# A nanobody against the helical face of a BFD-like domain

A surface that mixes hydrocarbon with polar groups poses a double problem. A binder must fit the nonpolar parts closely enough to displace water, while compensating any polar group that loses water in the process. The target here, a BFD-like [2Fe-2S] binding domain-containing protein from Gammaproteobacteria, presents such a site, with alanines and leucines lying among glutamines and arginines on a mostly helical face. The binder is a nanobody of 121 residues. All structures and binding effects described are predictions, not experimental findings.

Target sequence: MKPDCHTAMIQLIQQARDAFPFGVPEAELCGGKCIGCPKKLLELVDTELCDWETRLEHGEVPKLGDISRLGKLCRNVHRGLKRNGVV

Starting nanobody: QVQLVESGGGVVQPGRSLRLSCAASGFTDLIFKMGWYRQAPGKQRELVARINVIFGSTNYADSVKGRFTISRDNSKNTMYLQMNSLKPEDTAVYYCAATLLYDEDGEPSHWGQGTQVTVSS

This is the structural model for those sequences.
Amino acid sequence: MKPDCHTAMIQLIQQARDAFPFGVPEAELCGGKCIGCPKKLLELVDTELCDWETRLEHGEVPKLGDISRLGKLCRNVHRGLKRNGVV
Amino acid sequence: QVQLVESGGGVVQPGRSLRLSCAASGFTDLIFKMGWYRQAPGKQRELVARINVIFGSTNYADSVKGRFTISRDNSKNTMYLQMNSLKPEDTAVYYCAATLLYDEDGEPSHWGQGTQVTVSS
């Protein structure tokens, strides 16, 4: 039986959008001295989220490996933001 | 399907430590949260500790804060519960549980069979 990867990807994207501070102004993210630049980290994950949103809209069905890779990216970016006190 | 297998339970004296392990297998990429629940005789199952496996946030029952630590080894699909300063009231069957990304209410949909922890003199 094949797991529901379409629903899982939608939920992963939603969880990421809830967890990451995409709406926070750049000045509040990086007030001068940052390690690993929070803006770049947010842009990296936002690019991937938008790409998958578009692919899902056009009917693409994710594979388990796609879920794993996006989850790993989210985890790595979140760790970087936490190091900078942003999350 | 996702399968969960607990290990590490046993009998220990008060004040000692144990580490529980939960090995996950199957479609583990779908796991969103993992947690430890416990059930003492005559009591309802209660949440002990929970970790968001994607974002790393943790949640602990008040009765175990400062004594227990939940962690996860991403490379091995294994979750741990480090239990320090054990008390007799920690005696229970401990269950590993998982919530998948498509579980609508966020409640665990997958459970292990449990491992017994007994804290006594």

Residues are numbered sequentially along each chain, without an antibody numbering scheme. All three binding loops meet the target: CDR1 at Pro3, Gln15, Leu64 and Ser68, CDR2 around Leu12, Phe20 and Cys74, and CDR3 from Asp4 to Leu12. Each candidate is made from, and compared with, the best design so far, called the parent.

## The CDR3 leucine and the CDR2 phenylalanine

The binder is first altered by p.Leu101Arg, which replaces a CDR3 leucine resting on target Ala8 and Leu12. Its predicted grip is thereby greatly loosened. No reliable pose emerges, but a likely cause is the cost of pressing a charge against hydrocarbon.

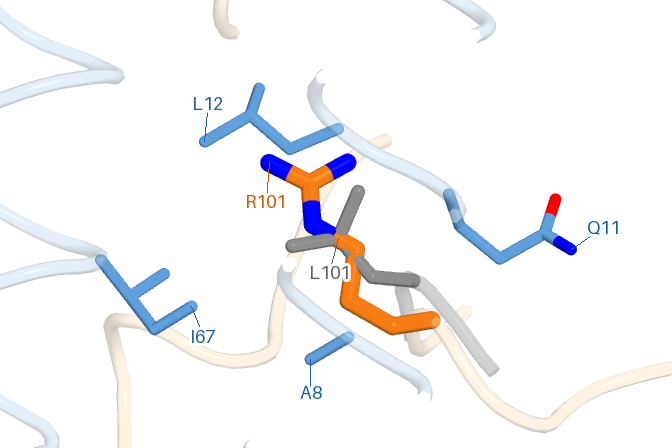
The p.Leu101Arg variant is overlaid on the parent's pose, with the old side chain gray, the new one orange, and target Ala8, Gln11, Leu12 and Ile67 blue. Here and below, any dashes link polar atoms that lie close in one sampled model; the description keeps to bonds found in a majority of the models.

The mutation p.Phe55Tyr adds a hydroxyl to a CDR2 ring that sits among target Gln15, Ala16, Ala19, Phe20, Cys74 and His78, with a backbone hydrogen bond to that histidine. As far as predicted binding goes, it is highly detrimental. The variant's placement is uncertain, though this largely nonpolar pocket may offer the hydroxyl neither room nor a partner.

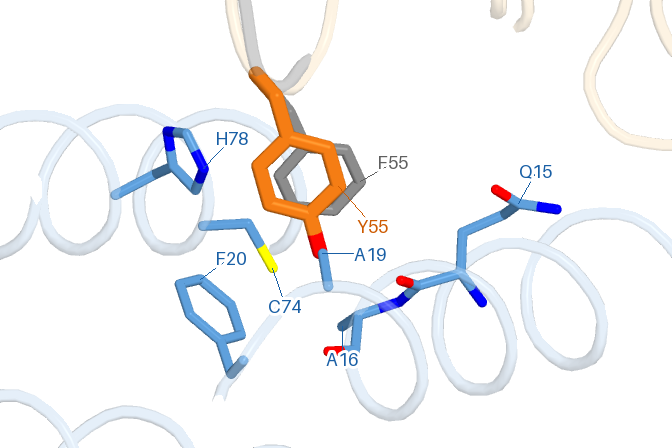
An overlay on the parent's pose shows p.Phe55Tyr among target Ala16, Ala19, Phe20 and Cys74.

The next candidate combines p.Phe55Leu, in the same pocket, with p.Tyr102Leu, which replaces a CDR3 ring lying against target Asp4 and Thr7. With the parent as the baseline, the pair sharply lowers computed affinity. There is no dependable structure, and this candidate alone cannot divide the loss between its mutations.

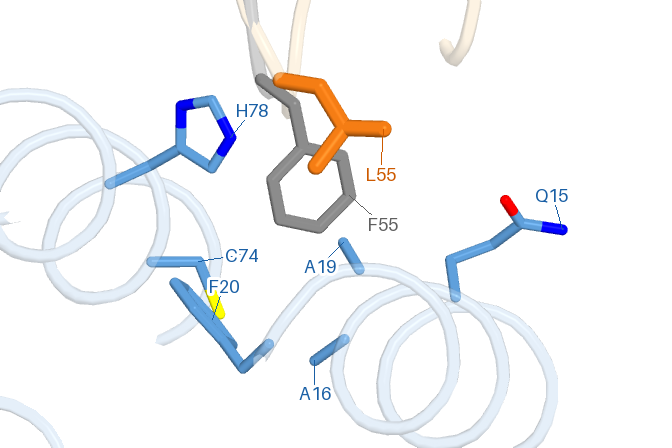
The p.Phe55Leu mutation is overlaid on the parent's pose beside target Ala19, Phe20 and His78.

Another pairing puts p.Phe55Ile in the pocket and p.Asp29Asn in CDR1, where the aspartate touches and hydrogen-bonds to target Ser68. This variant's predicted affinity falls steeply, and its binding mode is unresolved. A branched isoleucine may be a poor substitute for a flat ring, although the lost charge could also matter.

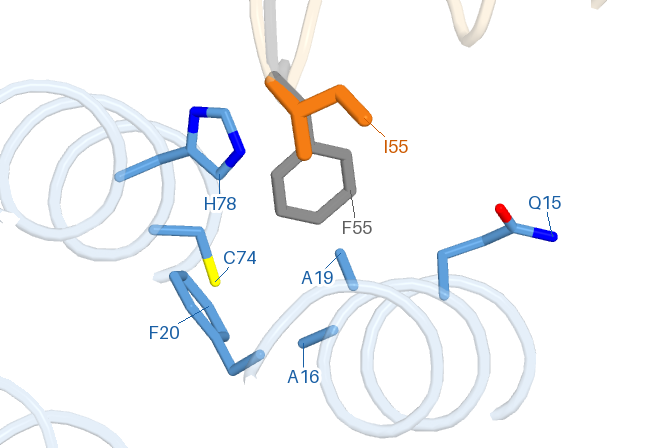
Laid onto the parent's pose, p.Phe55Ile appears with target Gln15, Phe20 and Cys74.

## CDR1 and the neighboring nonpolar contacts

Binder Leu30 lies against target Pro3 and Leu64. If p.Leu30Gly is introduced, the target is expected to find the nanobody a far looser partner. No trustworthy pose results. Glycine removes the nonpolar side chain and makes the backbone more flexible, and either could account for the loss.

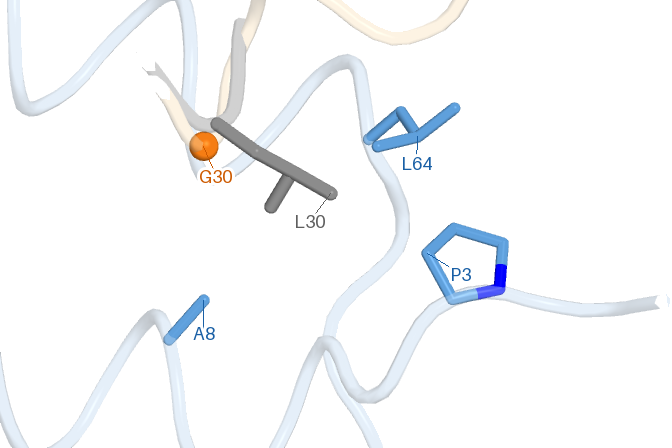
The p.Leu30Gly variant is superimposed on the parent's pose near target Pro3, Ala8 and Leu64.

Further along CDR1, p.Phe32Arg replaces a ring that leans on target Gln15. Assessed against the target, the variant shows a large loss in modelled affinity. Its contacts are uncertain, but arginine may be too long, or too costly to strip of water, for this spot.

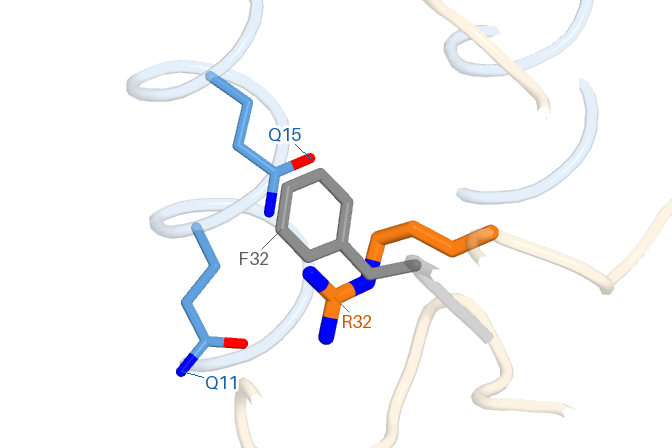
The p.Phe32Arg mutation is shown with target Gln11 and Gln15.

The binder is next altered by p.Phe55Leu alone, in the pocket by target Phe20 and Cys74. Its predicted grip is much weakened, with no convincing pose. The leucine is thus enough to cause a large loss without any change at binder Tyr102, which suggests that the pocket needs the ring's shape as well as its nonpolar character.

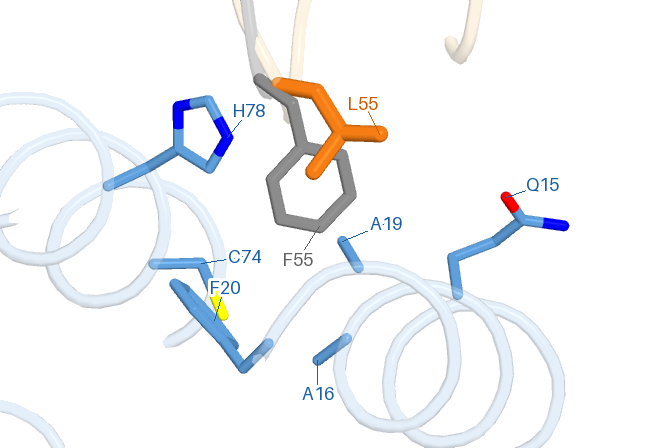
The single mutation p.Phe55Leu is overlaid on the parent's pose amid target Ala16, Phe20 and Cys74.

The mutation p.Leu101Phe exchanges the leucine on target Ala8 and Leu12 for an aromatic residue. For binding, it is predicted to be detrimental, though less so than arginine. The geometry remains unsettled. Plausibly the ring has suitable chemistry but fits the helix less well than leucine.

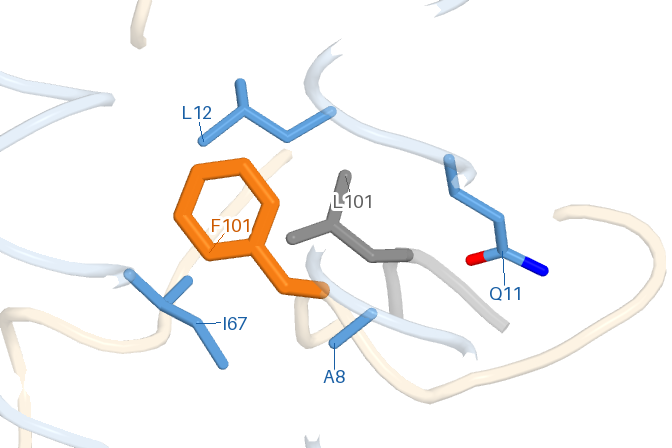
The p.Leu101Phe mutation appears beside target Ala8, Gln11, Leu12 and Ile67.

With p.Phe55Ala, the ring that contacts target Ala19, Phe20 and their neighbors is cut back to a methyl group. Relative to the parent, this greatly lowers expected affinity. The complex cannot be placed with confidence, but an unfilled pocket is the simplest explanation.

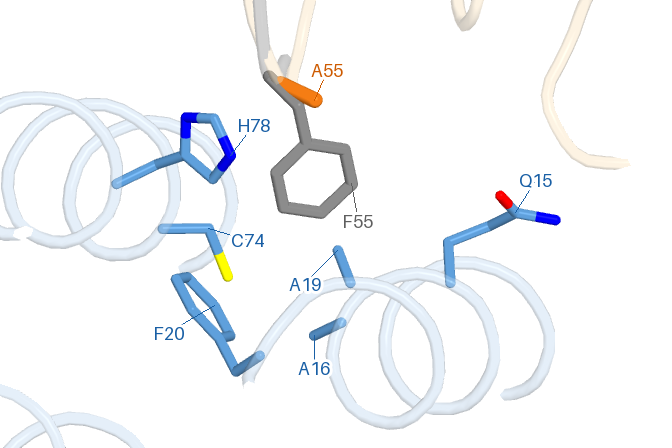
An overlay on the parent's pose shows p.Phe55Ala with target Ala19, Phe20, Cys74 and His78.

Two adjacent CDR1 mutations come together: p.Phe32Met at the contact with target Gln15, and p.Lys33Ile at a residue with no steady target contact. The variant's computed affinity decreases. Without a reliable pose or either single mutant, the cause stays open.

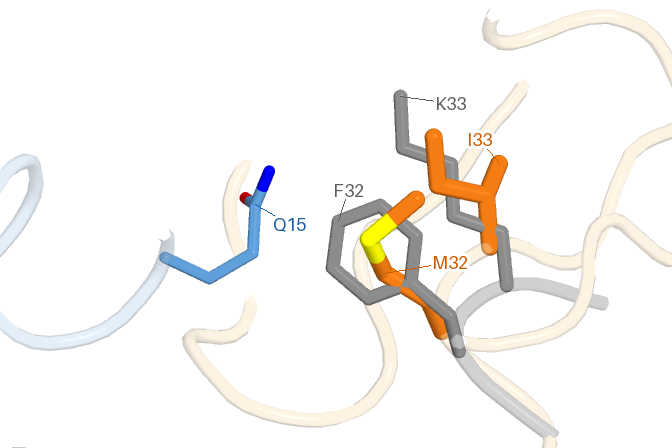
The p.Phe32Met and p.Lys33Ile mutations are drawn with target Gln15.

If p.Phe32Ser, at the contact with target Gln15, is combined with p.Leu101Tyr, over target Ala8 and Leu12, the nanobody is predicted to be a looser partner. The pose is again doubtful. The result is consistent with a poor fit for rings at binder position 101, but the serine may contribute. The starting design remains the parent.

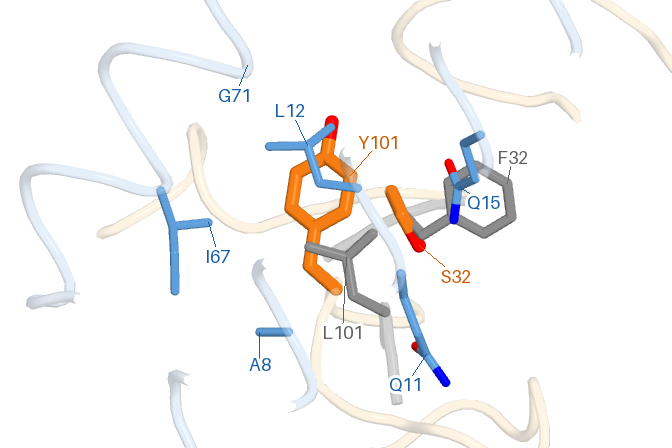
The p.Leu101Tyr and p.Phe32Ser mutations are shown with target Ala8, Gln11, Leu12 and Gln15.

## Around target Asp4 and Gln15

The mutation p.Ser57Gly changes a CDR2 residue with no persistent target contact, while its companion p.Tyr102Ser removes the ring lying on target Asp4 and Thr7. Assessed against the target, this variant gains predicted affinity, and both mutations are carried forward in the new parent.

Binder Gly57 still makes no steady contact, and Ser102 only grazes target Asp4, Thr7 and Ala8. Elsewhere, binder Ile54 now meets target Arg75. A small polar residue may suit the area near the aspartate, or glycine may let CDR2 settle differently, but neither mutation is tested alone.

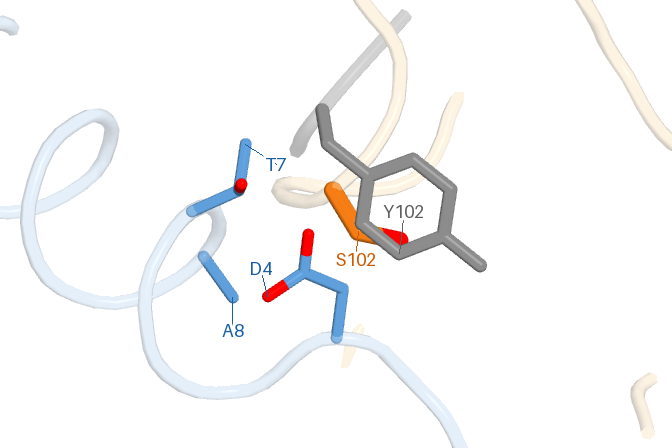
The p.Tyr102Ser mutation is shown beside target Asp4, Thr7 and Ala8.

This parent is altered by p.Phe32Asn, which replaces the ring against target Gln15 with a short amide. Its modelled grip is thereby tightened, and the candidate becomes the parent.

Binder Asn32 forms a hydrogen bond to target Gln15, and binder Asn52 in CDR2 gains one to the same residue. A phenyl ring can cover a glutamine but offers it no conventional hydrogen bond, whereas asparagine can both donate and accept. Reach and geometry probably matter as well, since arginine and serine can also form hydrogen bonds, yet the candidates carrying them here fare worse.

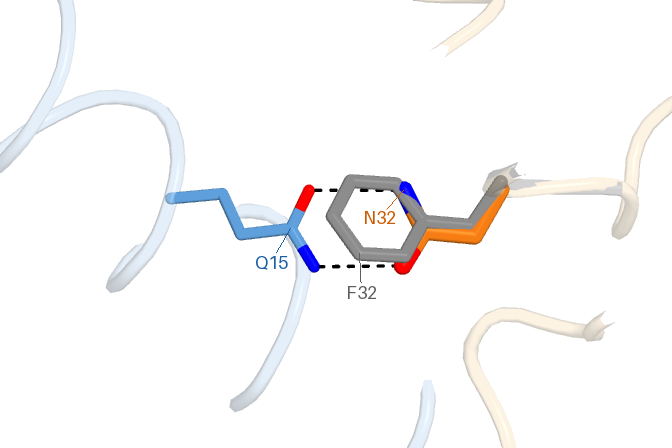
The p.Phe32Asn mutation is drawn with target Gln15.

## The loops around target Leu12, Gln15 and Arg75

In the current parent, binder Ile54 touches target Leu12 and Arg75, and binder Phe55 reaches target Leu12 from its pocket. The mutations p.Ile54Phe and p.Phe55Trp enlarge both side chains. As far as binding goes, the pair is predicted to be severely detrimental. No credible pose is found. Crowding is a reasonable inference, though it cannot be assigned to either ring.

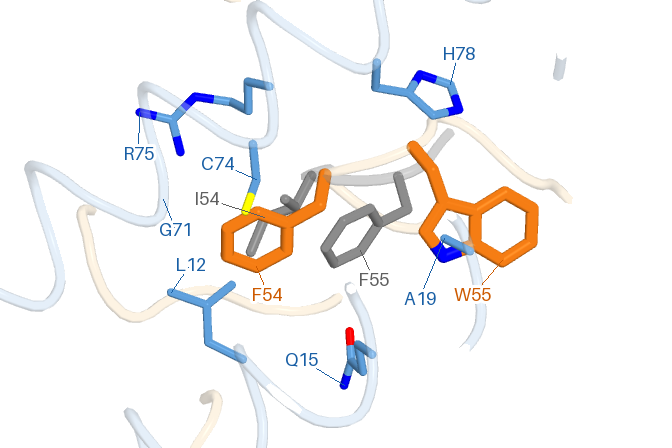
The p.Ile54Phe and p.Phe55Trp mutations are overlaid on the parent's pose near target Leu12, Ala19, Cys74 and Arg75.

The mutation p.Leu101Arg recurs in this background, where the leucine contacts target Ala8, Gln11 and Leu12. With the parent as the baseline, it drastically lowers predicted affinity and leaves the pose undefined. The changes elsewhere apparently do not offset the cost of a charge on this patch.

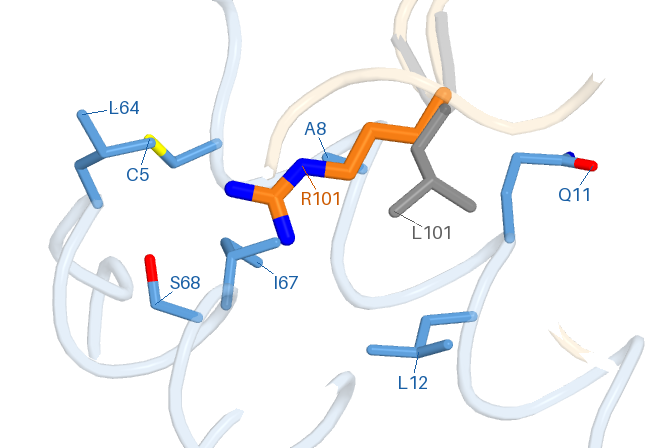
Laid onto the parent's pose, p.Leu101Arg appears with target Ala8, Gln11, Leu12 and Ile67.

In CDR2, p.Ile54Asp replaces the side chain on target Leu12 and Arg75, and p.Gly56Asn changes a residue that just brushes target His78. The variant's expected affinity drops heavily, and no stable picture of the complex emerges. Lost nonpolar contact may be responsible, with a possible further cost from restricting the backbone at the glycine.

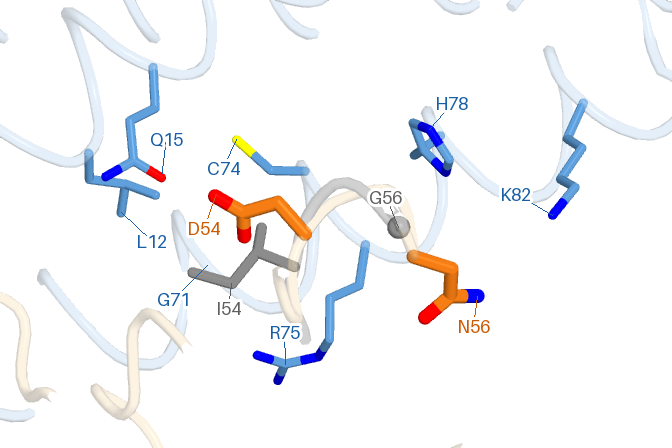
An overlay on the parent's pose shows p.Ile54Asp and p.Gly56Asn with target Leu12, Arg75 and His78.

Binder Val53 makes only glancing contact with target Arg75, and binder Ser102 now rests against target Asp4. If p.Val53Leu and the reversion p.Ser102Tyr are introduced together, the target is predicted to find the nanobody a looser partner.

Binder Leu53 remains marginal, while Tyr102 lies on target Pro3 and Leu64. Binder Phe27 loses its contact with that leucine, and binder Asp29 gives up target Ser68 for a salt bridge to target Arg75. Binder Ile54 also gains contact with target Cys74, and binder Leu101 a backbone hydrogen bond to target Gln11. The tyrosine may be displacing CDR1, although its effect is not isolated. New contacts need not repay the loss of existing ones.

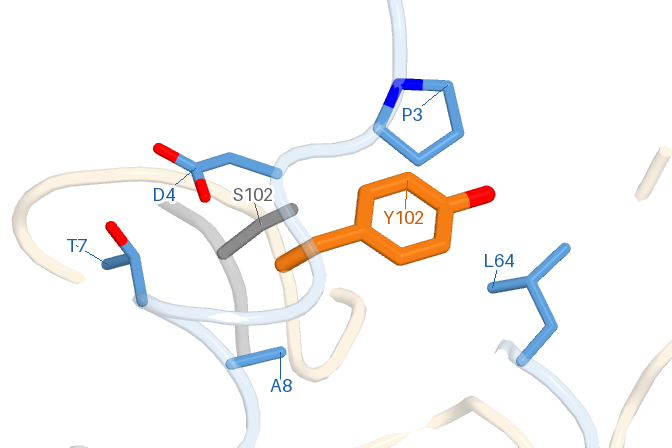
The p.Ser102Tyr mutation is shown with target Pro3, Asp4 and Leu64.

The mutation p.Asn32Gly removes the amide that hydrogen-bonds to target Gln15. Assessed against the target, the variant loses computed affinity. Binder Gly32 has no lasting contact, and although binder Ser102 picks up target Thr7 and Ala8, CDR2 slips. Its Ile54 and Phe55 both leave target Leu12, and the backbone hydrogen bond to target His78 disappears. The asparagine therefore seems to help seat the neighboring loop as well as making its own bond.

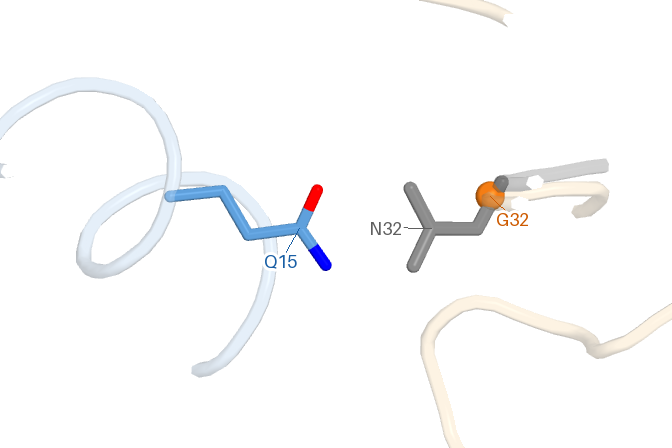
The p.Asn32Gly mutation appears beside target Gln15.

The binder is altered by p.Ile54Asp alone, at the contact with target Leu12 and Arg75. Its predicted grip is greatly loosened, so the aspartate needs no accompanying mutation to do harm. No reliable pose is available. A nearby arginine might seem to invite an acid, but the isoleucine probably uses the hydrocarbon stem of that arginine, together with the leucine, as a nonpolar surface.

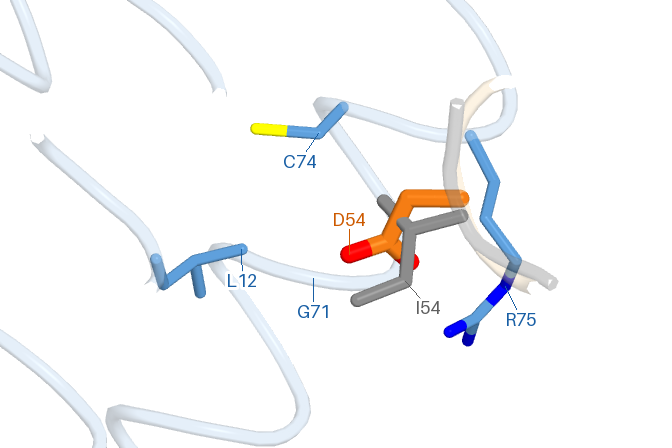
The p.Ile54Asp variant is superimposed on the parent's pose with target Leu12, Gly71, Cys74 and Arg75.

## The interface as a whole

The best design carries p.Phe32Asn, p.Ser57Gly and p.Tyr102Ser. It is predicted to bind far better than the starting nanobody, and its interface is modelled with moderate confidence.

Its sequence: QVQLVESGGGVVQPGRSLRLSCAASGFTDLINKMGWYRQAPGKQRELVARINVIFGGTNYADSVKGRFTISRDNSKNTMYLQMNSLKPEDTAVYYCAATLLSDEDGEPSHWGQGTQVTVSS

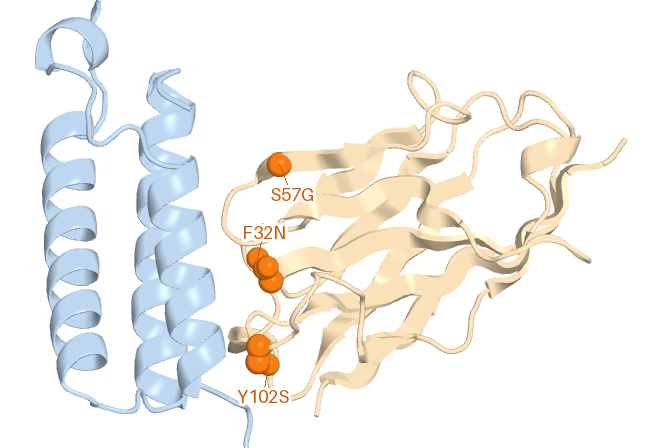
The whole complex is shown with the target pale blue, the binder pale orange, and the side chains that differ from the start as orange spheres.

The predictions favor a closely fitted nonpolar core. At binder position 55, phenylalanine suits the pocket by target Ala16, Ala19, Phe20 and Cys74, and every candidate that replaces it fares far worse. Isoleucine is favored at binder position 54, against target Leu12 and Arg75. Leucine is favored at 101, over target Ala8, Gln11 and Leu12, and at 30, on target Pro3 and Leu64.

Beside this core, the predictions favor short polar side chains, most clearly binder Asn32, which joins binder Asn52 in hydrogen-bonding to target Gln15. Binder Gly57 and Ser102 are supported only as a pair. The best design also keeps binder Phe27 on target Leu64 and binder Asp29 bonded to target Ser68, though neither position is tested alone. The changes to avoid, on these predictions, are charges at binder positions 54 and 101, extra bulk in the core, arginine at 32, and trimming away the side chains at 30, 32 or 55.